# Shaping a minibinder for CheD

The target is CheD, a probable chemoreceptor glutamine deamidase from bacteria.

Target sequence: MSTGTQLLVGMADIKVAKGPATFTCLGLGSCIGLVAFDEQADVWGMVHIMLPEAFKDKPVDKVGKFANTGIPAMIAEMEKLGANPSRMVMALAGGAQVFKFGSAASSRLDVGARNAEATLEILRGMRAKISAQDTGGSSGRTMIVKSDTGVVTVRTVHGGETELCCLRRGRRSVAA

Starting binder sequence: SEEARKDRMSLLIEGAADAADLRDESRDPGLRRYLEAAYQAFRRRLARDHPGNRAYYDDVLRN

This is the structural model for those sequences.
Amino acid sequence: MSTGTQLLVGMADIKVAKGPATFTCLGLGSCIGLVAFDEQADVWGMVHIMLPEAFKDKPVDKVGKFANTGIPAMIAEMEKLGANPSRMVMALAGGAQVFKFGSAASSRLDVGARNAEATLEILRGMRAKISAQDTGGSSGRTMIVKSDTGVVTVRTVHGGETELCCLRRGRRSVAA
Amino acid sequence: SEEARKDRMSLLIEGAADAADLRDESRDPGLRRYLEAAYQAFRRRLARDHPGNRAYYDDVLRN
């Protein structure tokens, strides 16, 4: 039984929390689940990114849908709760190629790879600390983040579940 | 299970979104037609297998 609030981070959603919460990104195929944590402020954020870049000639309806709009928006929401970007540590998962388009497909048709690349480019540009990454491949993933322990796990569609990382430096061992 | 159903639905929505994005970026008329057909195939599967979620995936796929 998890403690705290259950936050389903649906497609294009941004969720932030202070205090105990469990964040879940279900069904990450080509999508990226990105979690950020400021341990000093005890503020968590997660975004479910679907596409690498917002369309230049259209207004952005759902800022969390694109890497280039969703990452800054998640950080801004975390800042409203007292987080500081320079203290944040991050982890990401997804970016698989579950569906293959075209028989002579170039790497441009691999949206999962493009999502991972766009996400990493943005994180590098802001000098973000990336604690772990589980991207690529051809299998769907679910990314689960427990804020009380700091543990990030990835479950594949085959049911295997592994700890990707722990974002808390002083990992909590037992509930009081 | 409901979680497994939501996983399958999520993957179909992603497929549709990917097909639409790639279609809109392509200048090759043959590839555009192929990707439009793929998009519509994903939409038909969503309508068949997840009819109760139409408002949700229509909203997510609206560009």

All structures and binding outcomes described here are computed predictions, not laboratory measurements.

## Along the first helix

After the binder swap Leu22→Phe, how well is the design predicted to bind? Far less well than before, so the starting design remains the current lead. On the binder's first helix, Leu22 nestles against the target's Phe101, Leu109 and Val111. Phenylalanine trades Phe101 for the target's Arg108, suggesting that the ring fits this hydrophobic cluster poorly.

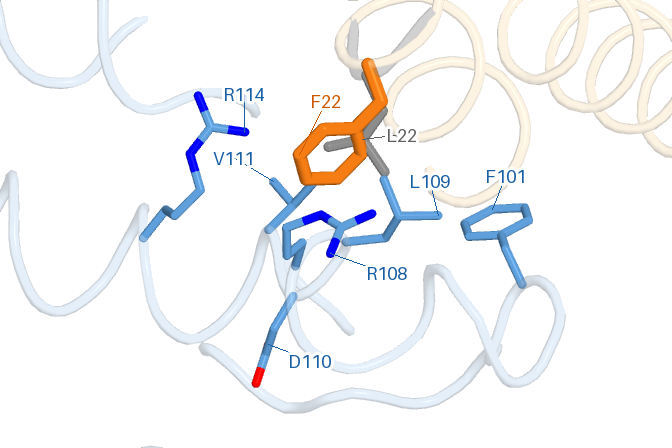
Leu22→Phe, with the old side chain in gray, the new in orange, and target residues including Phe101, Arg108, Leu109 and Val111 in blue. Each close-up shows one of several predicted models, with close polar atoms joined by dashes; some don't hold up in repeat predictions, and the text doesn't count them.

Are Glu14→Gln and Glu25→Asp together bad news for predicted binding? No, they are good news, and the pair becomes the current lead. Gln14 keeps glutamate's hydrogen bonds to the target backbone at Gly29 and Ser30 and adds Gly27 and Cys31, plausibly because an amide can donate as well as accept. Position 25 moves its salt bridge from the target's Arg114 to Arg108. This step alone cannot divide the credit.

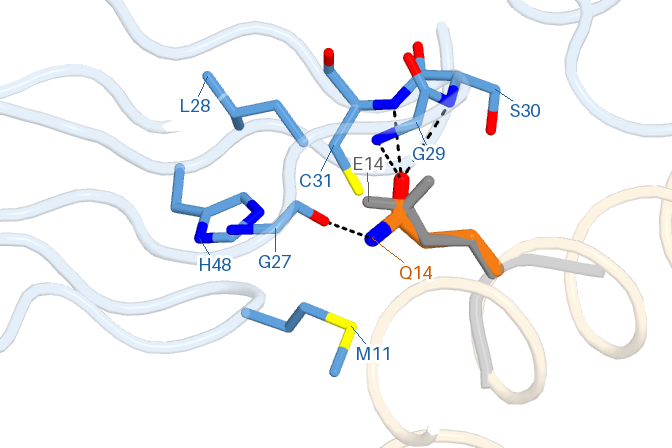
Glu14→Gln beside the target's Met11, His48 and the stretch from Gly27 to Cys31.

True or false: Ala17→Val strengthens modelled binding. False; it is essentially unchanged, and alanine stays. Valine settles against the target's Met50 and Leu51, which alanine only grazes. Losses elsewhere, including the contact between binder Gln14 and target Met11, may offset that gain.

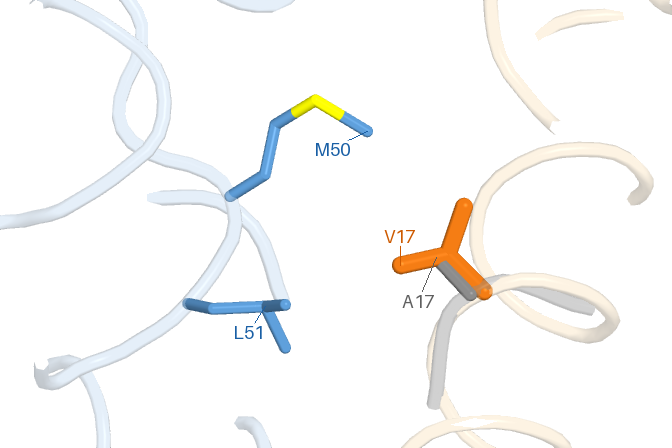
Ala17→Val next to the target's Met50 and Leu51.

## The margins of the interface

Is the Gly30→Ala variant expected to bind less or more tightly than the current lead? About equally, so the swap is dropped. Neither residue makes lasting contact with the target from this spot on the second helix. Binder Glu3 loses its hold on the target's Leu26 and Arg155, at no apparent cost.

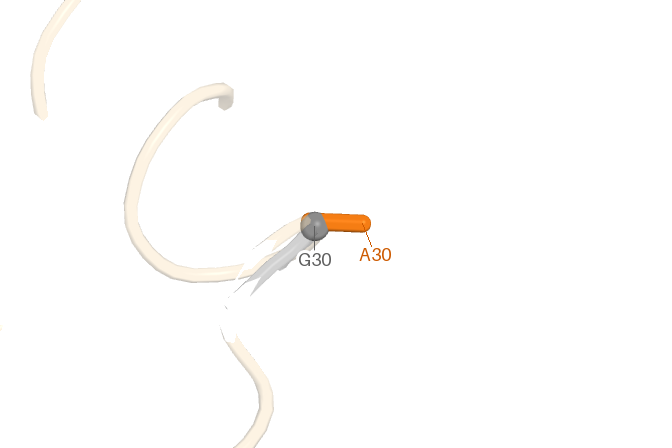
Gly30→Ala, with no target residue near enough to draw.

The Lys6→Ile variant and the current lead are predicted to bind about equally: true or false? True, and lysine stays. Both side chains lean from the first helix onto the target's Leu26, so lysine's hydrocarbon stem may already supply what isoleucine offers.

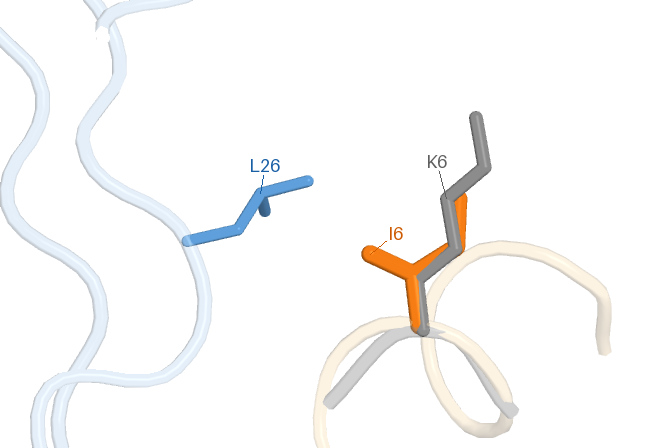
Lys6→Ile beside the target's Leu26.

## Around the target's Met11, Phe99 and Phe101

Is a variant with Ile13→Trp and Asp25→Gln expected to bind worse? Yes, far worse, and neither swap is kept. Tryptophan still meets the target's Met11, as isoleucine does, but binder Tyr56 loses its own contact there. Neutral Gln25 gives up the salt bridge to target Arg108 and only brushes Arg114. Crowding, the lost charge or both could be responsible.

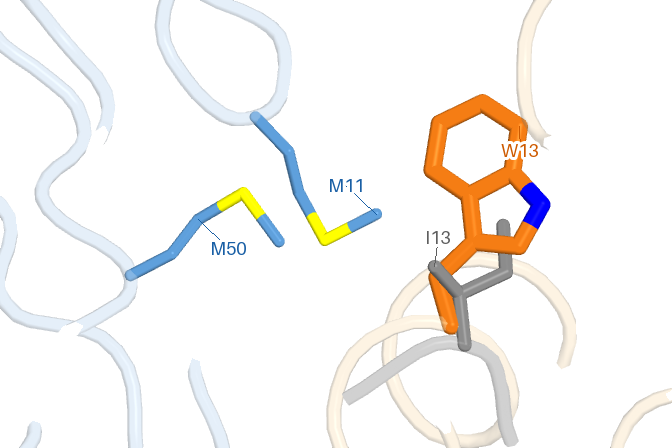
Ile13→Trp with the target's Met11 and Met50.

After Ile13→Phe alone, how well does the modelled binder hold on? Less well than before, so isoleucine stays. The ring touches the target's Met11, but binder Gln14 no longer does, and new polar contacts at the binder's tail do not compensate. Together with the previous step, this suggests that position 13 has little room for an aromatic ring.

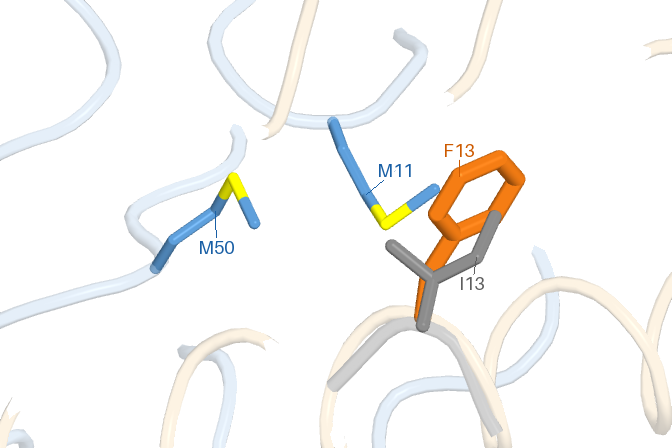
Ile13→Phe with the target's Met11 and Met50.

Is Phe42→Met bad news for computed binding? It is neither good nor bad, and the current lead stands. From the second helix, methionine reaches the target's Phe99 and Phe101 just as phenylalanine does, although binder Leu11 slips off Phe99. A sizeable hydrophobic side chain seems sufficient here, aromatic or not.

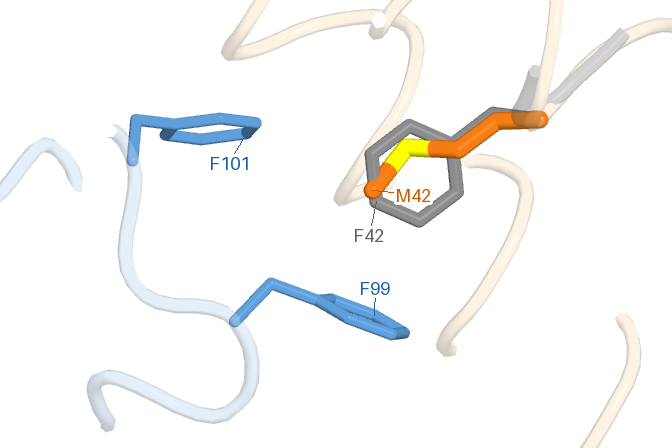
Phe42→Met beside the target's Phe99 and Phe101.

True or false: Tyr56→Glu with Leu61→Phe strengthens predicted binding. False; it gets weaker, and both third-helix swaps are discarded. Tyr56 rests against the target's Met11 and Leu61 skims its Lys65, whereas neither replacement engages the target consistently. Losing the ring beside Met11 is a plausible cause, but the two effects cannot be separated.

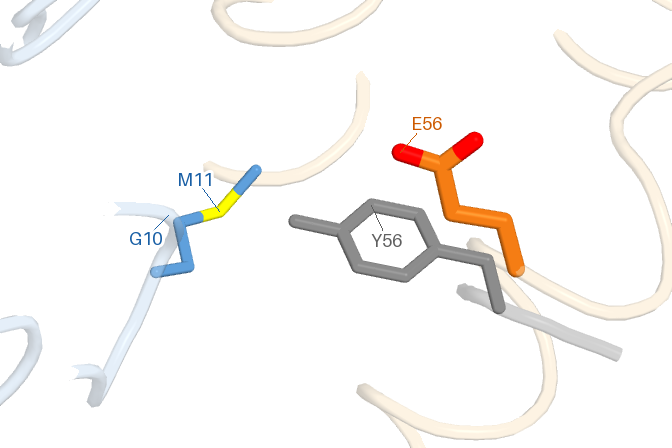
Tyr56→Glu near the target's Gly10 and Met11.

## The target's strands and charged rim

Is the Asp7→Phe variant predicted to bind less or more tightly than the current lead? More tightly, and it takes over as the current lead. Aspartate, early in the first helix, makes a hydrogen bond to the backbone of target Gly27. Phenylalanine instead spreads across the target's Leu26, Gly27, Gly140, Arg141 and Val157. It may help by covering this surface, by removing a charge that is costly to bury, or both.

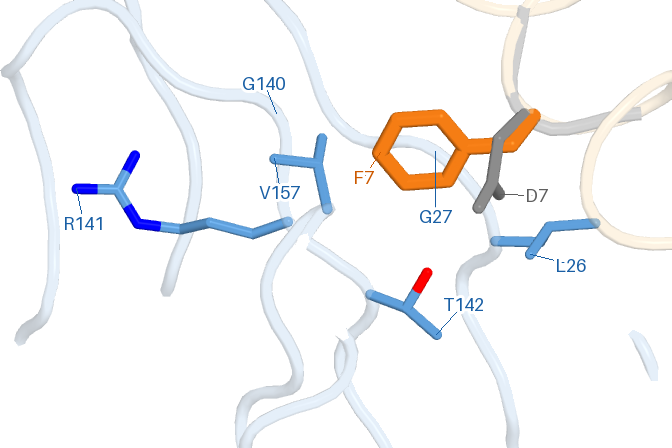
Asp7→Phe among the target's Leu26, Gly27, Gly140, Arg141, Thr142 and Val157.

Asp25→Glu leaves modelled binding about where it is: true or false? True, so aspartate stays. The salt bridge switches from the target's Arg108 to Arg114, and either acid finds a partner. Because this swap restores the starting residue without penalty, Gln14 is the likelier source of the earlier paired gain.

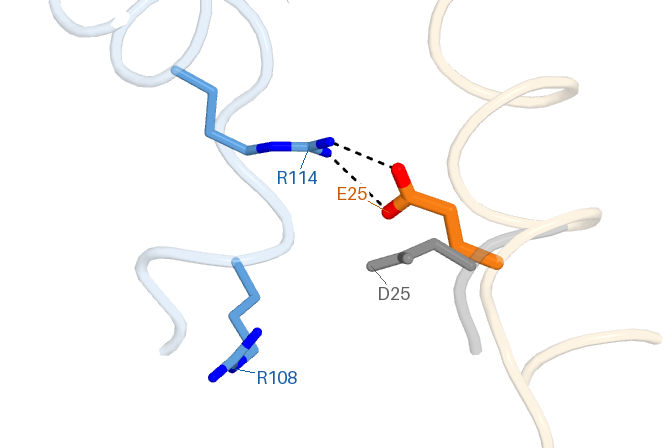
Asp25→Glu with the target's Arg108 and Arg114.

Is the Asp59→Trp variant expected to bind worse? No, about equally, and it is not carried forward. On the third helix, Asp59 forms a salt bridge with the target's Lys62 but sits near its like-charged Asp61. Tryptophan removes both attraction and repulsion, lying against Lys62 and hydrogen bonding to it through the backbone. These changes may roughly cancel.

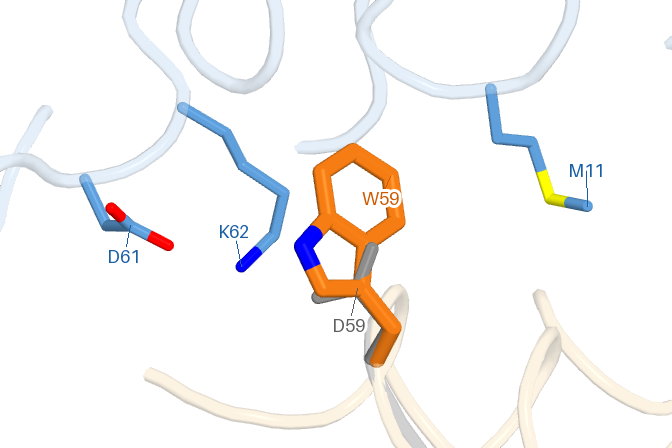
Asp59→Trp near the target's Met11, Asp61 and Lys62.

After Phe7→Asn and Ser10→Met together, how well is the design predicted to bind? About as well as before, so Phe7 and Ser10 remain. Asparagine gives up the ring's broad coverage but touches target Leu26 and hydrogen bonds to the Gly27 backbone. Met10 loses serine's hydrogen bond to Gly27, stays against it and also reaches target Met11. Perhaps methionine compensates for the missing ring, or perhaps being uncharged is much of what matters at position 7.

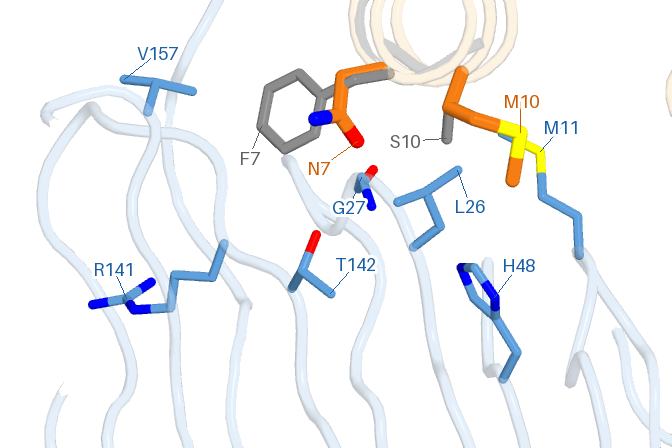
Phe7→Asn and Ser10→Met with target residues including Met11, Leu26, Gly27, Arg141 and Val157.

Is Asp59→Gly bad news for predicted binding? No, nor is it good news, and aspartate is retained. Glycine hardly reaches the target's Lys62, shedding the salt bridge along with the repulsion from target Asp61. With tryptophan and glycine both tolerated, this side chain appears to contribute little overall.

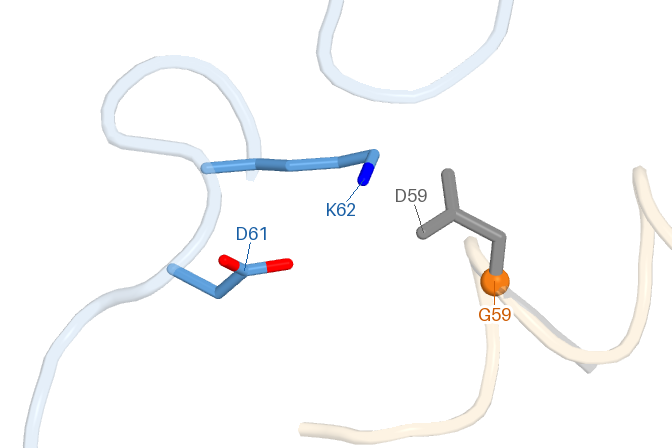
Asp59→Gly near the target's Asp61 and Lys62.

## The target loop around Phe55

True or false: Asp21→Tyr strengthens computed binding. True, and this variant becomes the current lead. Asp21, on the first helix, touches the target's Leu51 and pairs with its Arg114. Tyrosine keeps Leu51, extends along the same loop to Pro52 and Phe55, and hydrogen bonds to the Glu53 backbone. Binder Asp24 and Asp25 also meet Phe55, and Asp25 takes over the Arg114 salt bridge. A ring with a polar tip seems well suited to this mix of nonpolar side chains and exposed backbone.

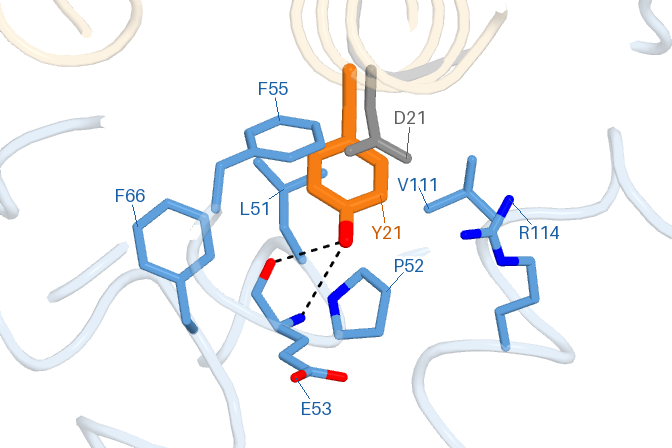
Asp21→Tyr with target residues including Leu51, Pro52, Glu53, Phe55 and Arg114.

With Asp25→Glu and Asn53→Ser, is the binder expected to hold less or more tightly? About equally, so neither swap is adopted. Glu25 keeps aspartate's contacts with the target's Phe55 and Arg114 and adds a salt bridge to Arg108, perhaps too exposed to water to matter. Binder position 53 lies in a loop and finds no regular partner on the target in either form.

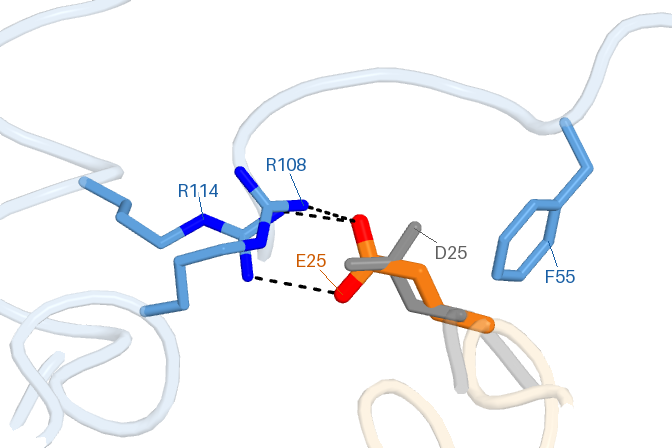
Asp25→Glu beside the target's Phe55, Arg108 and Arg114.

## The interface as a whole

The best design carries Asp7→Phe, Glu14→Gln, Asp21→Tyr and Glu25→Asp, and is predicted to bind far better than the start.

Its sequence is: SEEARKFRMSLLIQGAADAAYLRDDSRDPGLRRYLEAAYQAFRRRLARDHPGNRAYYDDVLRN

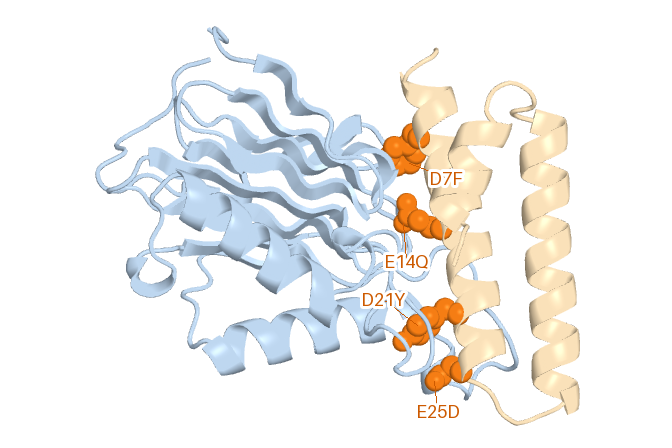
The final complex, with the target in pale blue, the binder in pale orange and side chains that differ from the start as orange spheres.

The predictions favor a binder whose first helix carries most of the interface. They favor phenylalanine at position 7 over the target's strands, although Asn7 paired with Met10 does about as well. They also favor glutamine at 14 to hydrogen bond with the target backbone around Gly29, tyrosine at 21 along the target's Phe55 loop, and either acid at 25 near its Arg108 and Arg114.

Hydrophobic support comes from binder Leu22 and a phenylalanine or methionine at 42, around the target's Phe101, and from binder Ile13 and probably Tyr56, around its Met11. Binder positions 6, 17, 30, 53 and 59 tolerate the swaps tried. The predictions argue against phenylalanine at 22, aromatic rings at 13 and, less certainly because those swaps are not tested alone, removing the charge at 25 or placing an acid at 56.